The surface that the binder covers on this target, a DUF1735 domain-containing protein from Flavobacteriaceae, is made largely of strands and loops. It displays aromatic and other hydrophobic side chains alongside acidic ones.

Target sequence: MKKLLAFVLIGILFASCSSDDANEVDCSLFDPVFPELYIRLVDDTGANLIENGTVNPENITVEGNFESPGFWYIPPNEFANPDADIRKYDHTLSLSIPNESNFEYTIHLNSTTTIVLNVEAKFVELPCGVSYFVPTKLTYNNQNIISENAATDEFIFLAEIEL

The binder is an 81-residue helical minibinder that meets this surface mainly through helix 4, with help from helix 1 and the loop after it.

Starting sequence: SYRERILRQADRVYDEVVRYAPNPALIDEFLRDNPGLRDDLRARIERKIDAGDPEVYDNLYWDVFRFVRRRYRYWLQLKGQ

Folding the sequences together gives this model.
Amino acid sequence: MKKLLAFVLIGILFASCSSDDANEVDCSLFDPVFPELYIRLVDDTGANLIENGTVNPENITVEGNFESPGFWYIPPNEFANPDADIRKYDHTLSLSIPNESNFEYTIHLNSTTTIVLNVEAKFVELPCGVSYFVPTKLTYNNQNIISENAATDEFIFLAEIEL
Amino acid sequence: SYRERILRQADRVYDEVVRYAPNPALIDEFLRDNPGLRDDLRARIERKIDAGDPEVYDNLYWDVFRFVRRRYRYWLQLKGQ
Repeated sequence: MKKLLAFVLIGILFASCSSDDANEVDCSLFDPVFPELYIRLVDDTGANLIENGTVNPENITVEGNFESPGFWYIPPNEFANPDADIRKYDHTLSLSIPNESNFEYTIHLNSTTTIVLNVEAKFVELPCGVSYFVPTKLTYNNQNIISENAATDEFIFLAEIEL
Repeated sequence: SYRERILRQADRVYDEVVRYAPNPALIDEFLRDNPGLRDDLRARIERKIDAGDPEVYDNLYWDVFRFVRRRYRYWLQLKGQ
């Protein structure tokens, strides 16, 4: 029995990283979850400026005081029930979070409108050499913007920015 | 079928997410380093269907988007970026 296993699995010594060690995470299979940062743009009535056509997401550009600032535009989730909680992310910007405890985004909405966001984040370590920064505070126009998820999910920061 | 419709929609969302990534050169490199990514996504969606998840369709766009972004973020971390 043991000899037969050794013959079939002779590569085990050369593939020791493939053997199961119950006390270690197999880092080739590690699928971590990362923190997220979303920006919703509204007017003084609460209307979403991308949804109503005031801001065209194809014209948005971003800069940062760090390497590789960027965003994904989040289109409306047409598959979800209109009342679903997940629709709160419709027409938002998902900003890339750098490996910084403090960072600044400059967001150009068009040729005339620019917003500046300052973000503080806390460092978190995970297995397999993974780490990330979780946004904890966002400042716009010298005001702290409280995440809509502050009471429910501190891992996903959703900030509504009134222009 | 329901299953076939869900998987076709997942493929569409996947293509859209990739197309709109903020850094074209990096997303291209990511996809080359992760050639099985779409198959992994389809398998995850199939597992939700098999488990009888009643919200798999309603959450589809969100689940696909977060899956792709999560794998991309992890890959960036491994590159030291």

All structures and changes in binding described here come from computation rather than laboratory measurement. Each round mutates the baseline, the best design so far, and mutations carry forward only when they improve on it.

Round 1 tests A21Q/Q77M, a variant that should bind less tightly than the starting baseline. The binder's Ala21, in the loop, rests on target Trp72, while its Gln77, on helix 4, touches target Val130 and hydrogen-bonds to the Ser131 backbone. Both replacements only graze the target, and the hydrogen bond disappears. Either mutation could be responsible.

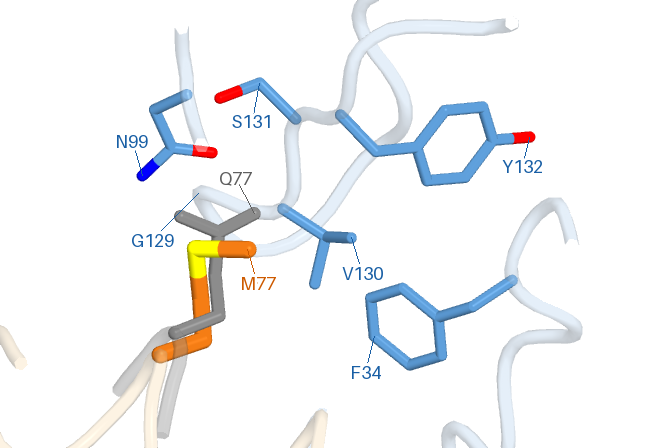
Q77M near target Val130 and Ser131, with the old side chain gray, the new one orange and target residues blue. In every panel, a dashed line is a polar contact in that particular model; only those that persist from model to model count as bonds in the text.

Round 2 alters the binder by R69A, and its predicted grip stays about the same. On helix 4, Arg69 forms a salt bridge with target Glu36 and hydrogen bonds with Tyr38 and Ser94. Alanine loses these but still touches target Trp72. Binder Arg73 picks up a hydrogen bond to Ser94, which may compensate.

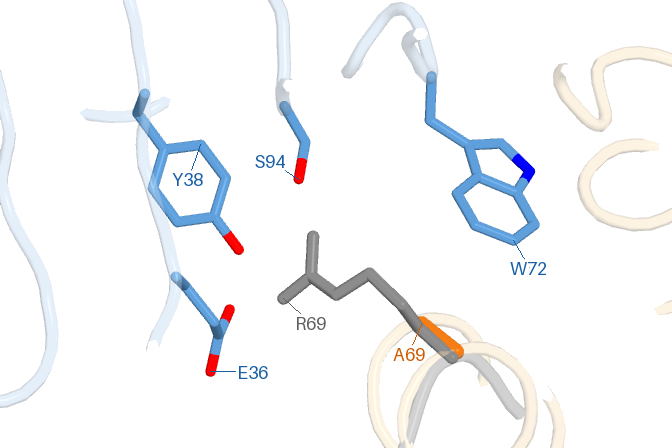
R69A with target Glu36, Tyr38, Trp72 and Ser94.

In round 3, A21L/P22V loses heavily to the baseline on predicted affinity. The binder's loop residue Pro22 lies against target Gly70, Phe71 and Trp72, whereas valine finds no lasting contact. Leu21 still reaches Trp72, but the binder shifts, and its Val17 loses a backbone hydrogen bond to that residue. Proline's rigidity or alanine's small size may help seat the loop; this pair cannot separate them.

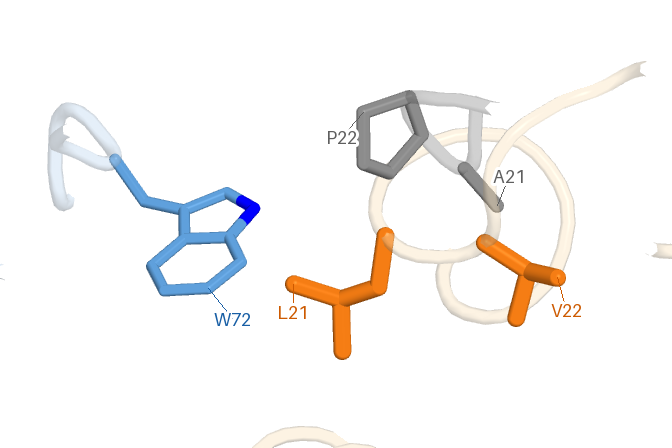
A21L/P22V near target Trp72, with the old binder laid onto the new pose.

The R66N/R70I variant of round 4 is expected to bind far less tightly than the baseline. On helix 4, Arg66 pairs with target Glu36, and Arg70 lies along target Pro32 and Val33. Removing positive charge beside an acidic patch is a plausible cause, but the variant cannot be placed reliably, so its contacts are unknown.

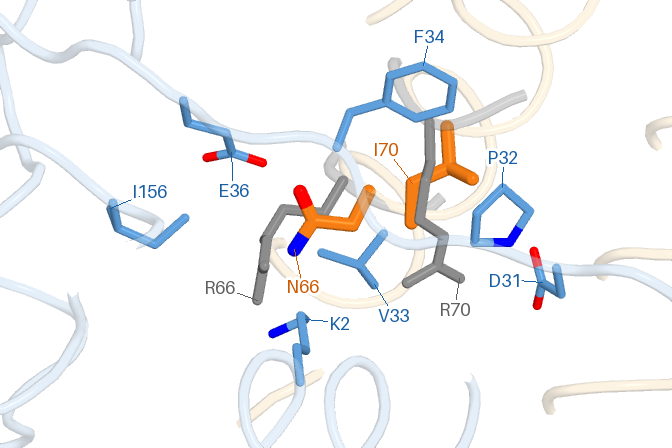
R66N/R70I with target Asp31, Pro32, Val33 and Glu36.

Round 5 introduces R66V/Y74D, and the modelled grip loosens greatly. The binder's Tyr74, on helix 4, nestles among target Phe30, Pro32, Phe34 and Val130. Aspartate, short and charged, suits this hydrophobic cluster poorly and makes no stable contact. Valine at 66 cannot form the salt bridge to target Glu36, and binder Arg71 loses its bridge to Asp31. Both mutations may contribute.

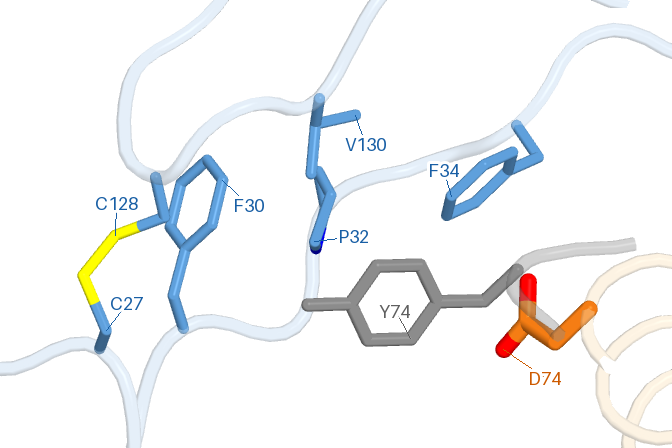
Y74D with target Phe30, Pro32, Phe34 and Val130.

In round 6, D58A wins on predicted affinity and becomes the baseline. Asp58, on helix 4, touches target Ala80 and has a backbone hydrogen bond with target Asn77. Alanine instead bonds backbone to backbone with Ala80, while binder Leu60 and Tyr61 gain contacts with target Phe79 and Glu78, respectively. A small, neutral side chain probably sits more comfortably against this loop, which carries a negative charge of its own.

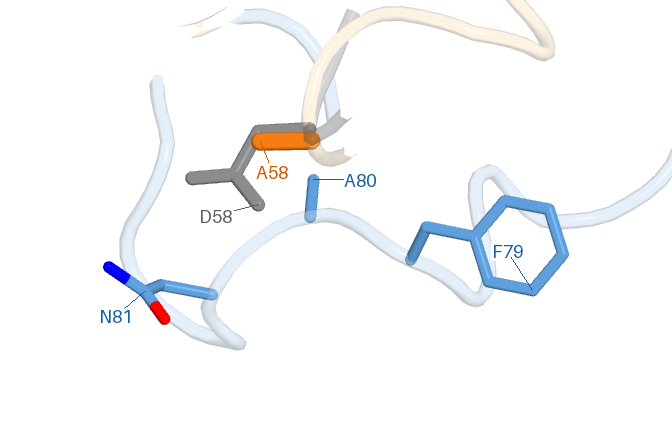
D58A beside target Phe79, Ala80 and Asn81.

Round 7 takes A21L alone, which should bind far less tightly than the new baseline. Leucine touches target Trp72 as alanine does, but binder Val17 again loses its backbone hydrogen bond, and Pro22 parts from target Gly70. With the glutamine variant of round 1 also faring worse, position 21 appears to have little room. Notice that a mutation can keep its own contact while disturbing those of its neighbours.

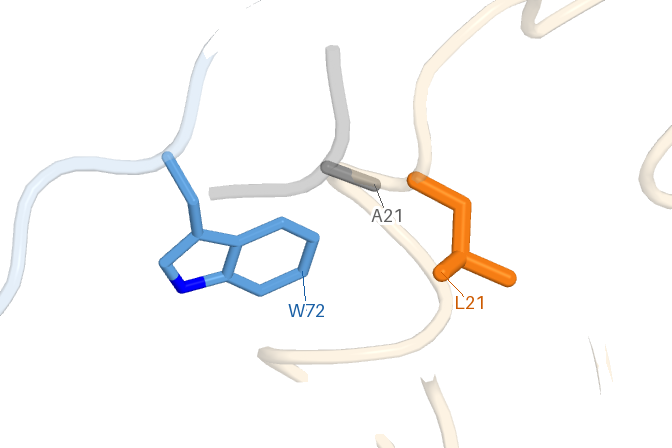
A21L beside target Trp72.

Round 8 changes the binder by N23D/W62M, tightening its predicted grip, and both mutations join the baseline. On helix 4, methionine takes over tryptophan's contacts with target Tyr38, Ile86 and Tyr89, without the backbone hydrogen bond to Asn77. Binder Phe65 gains contact with target Tyr38 and Ser94, although Tyr61 draws away from the target loop around Glu78. Flexible methionine may fit this hydrophobic patch better. The binder's loop position 23 has no steady contact before or after, but its contribution cannot be excluded.

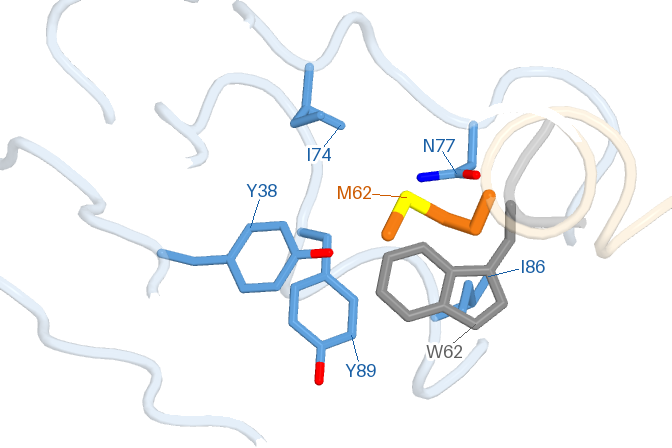
W62M with target Tyr38, Ile86 and Tyr89.

Round 9 returns to R69A, which roughly ties with the baseline on predicted affinity. Here the binder's Arg69 hydrogen-bonds to the backbone of target Pro35, and alanine trades that for contact with target Trp72. Similar outcomes in two backgrounds suggest that this arginine's polar contacts bring little net benefit.

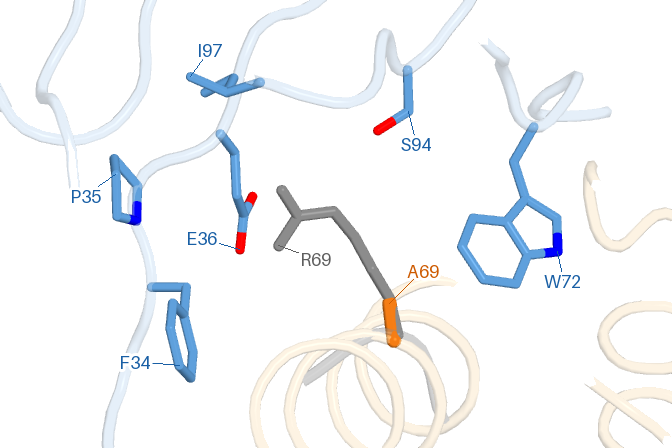
R69A with target Pro35, Glu36 and Trp72.

In round 10, R66Y/Q77H is predicted to bind much more weakly than the baseline. The binder's Tyr66 still touches target Glu36 but cannot pair with its charge. His77 stays against target Val130, while its hydrogen bond goes to the backbone of Cys128 instead of Ser131. Every variant lacking Arg66 has fared badly, which points to the salt bridge, though each carries a second mutation.

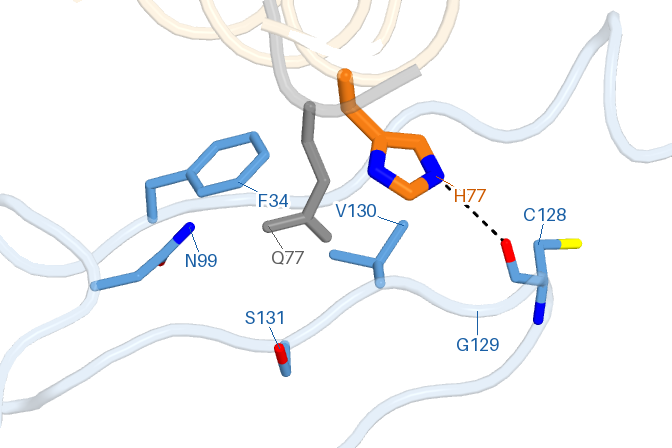
Q77H with target Cys128, Gly129, Val130 and Ser131.

Round 11 applies A58L/M62G, and the computed grip slackens sharply. In the baseline, Ala58 sits against target Ala80, and Met62 covers target Tyr38, Ile86 and Tyr89. Leucine might crowd the loop, while glycine removes a hydrophobic side chain and tends to destabilize helices. No trustworthy arrangement of the complex emerges to check either idea.

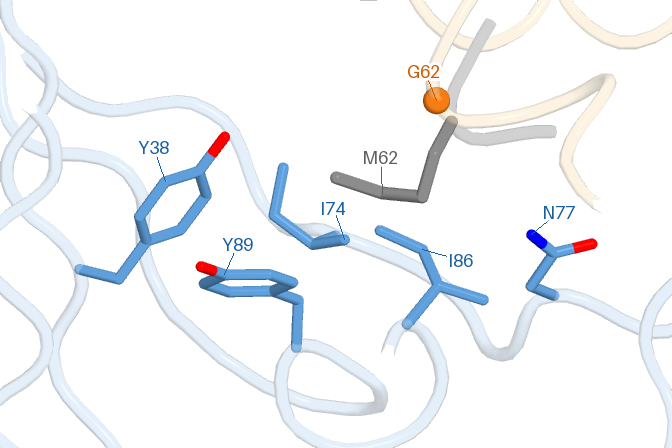
M62G with target Tyr38, Ile86 and Tyr89.

In round 12, R73S comes out about level with the baseline on predicted affinity. Serine preserves arginine's contact from helix 4 to target Phe34, and binder Arg69 gains contacts with target Trp72 and Ser94. Neither length nor charge seems essential at position 73.

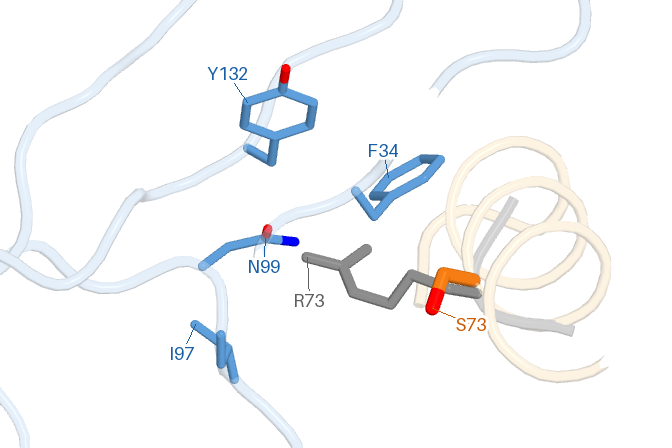
R73S near target Phe34 and Asn99.

The Y72F variant of round 13 should bind about as well as the baseline. The binder's Tyr72, on helix 4, leans on the target's Trp72, and phenylalanine does likewise. The ring apparently suffices without its hydroxyl.

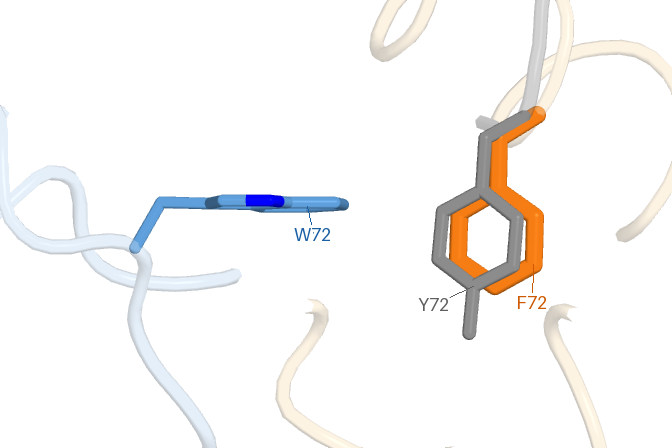
Y72F beside target Trp72.

Round 14 alters the binder by Y20G, and its predicted grip tightens, so the mutation enters the baseline. At this helix 1 position, tyrosine and glycine alike only brush target Phe71 and Trp72. The contacts do not explain the gain.

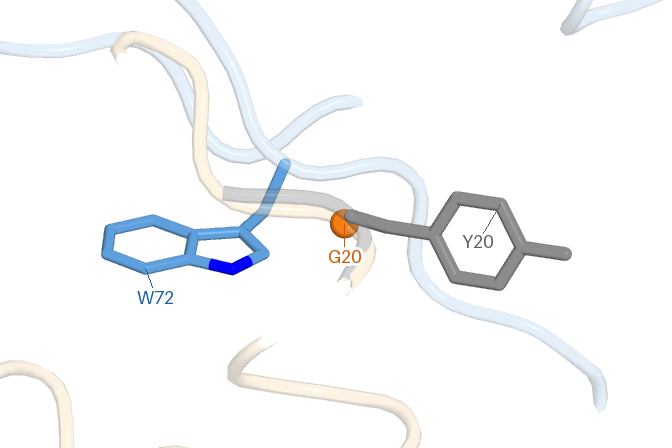
Y20G beside target Trp72.

In round 15, Q9S roughly ties with the baseline on predicted affinity and is not kept. Both side chains reach from helix 1 to target Phe79. Binder Arg12 gains a salt bridge to target Glu78, and binder Val13 and Leu60 meet Phe79, but Arg70 loses its bridge to target Glu36. These changes may offset one another.

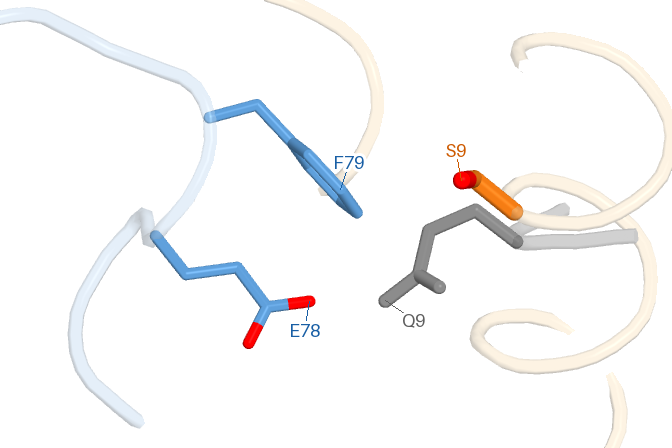
Q9S with target Glu78 and Phe79.

The best design is the round 14 variant, carrying Y20G/N23D/D58A/W62M. It is predicted to bind far better than the start, with a confidently modelled interface.

Final sequence: SYRERILRQADRVYDEVVRGAPDPALIDEFLRDNPGLRDDLRARIERKIDAGDPEVYANLYMDVFRFVRRRYRYWLQLKGQ

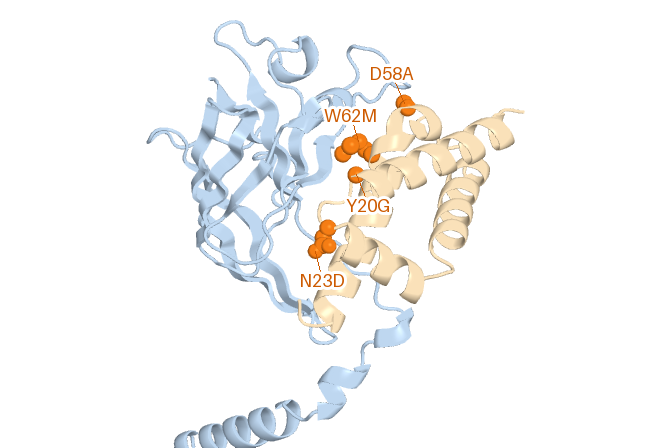
The final complex, with the target pale blue, the binder pale orange and side chains that differ from the start as orange spheres.

The predictions favor a binder that surrounds target Trp72 with Val17, Ala21, Pro22, Phe65 and an aromatic ring at 72. Small side chains do best at binder positions 20, 21 and 58. Along helix 4, the favored design places methionine at 62 against target Tyr38, Ile86 and Tyr89, arginine at 66 against Glu36, tyrosine at 74 in the cluster around Phe34, and glutamine at 77 by the Ser131 backbone, although the evidence for these comes from paired mutations. Binder positions 9, 69 and 73 tolerate smaller residues.

The clearest thing to avoid is bulk at binder position 21. The predictions also caution against aspartate at 58 or 74, replacing Pro22, removing the charges at 66 and 70, and enlarging 58 while stripping the side chain from 62.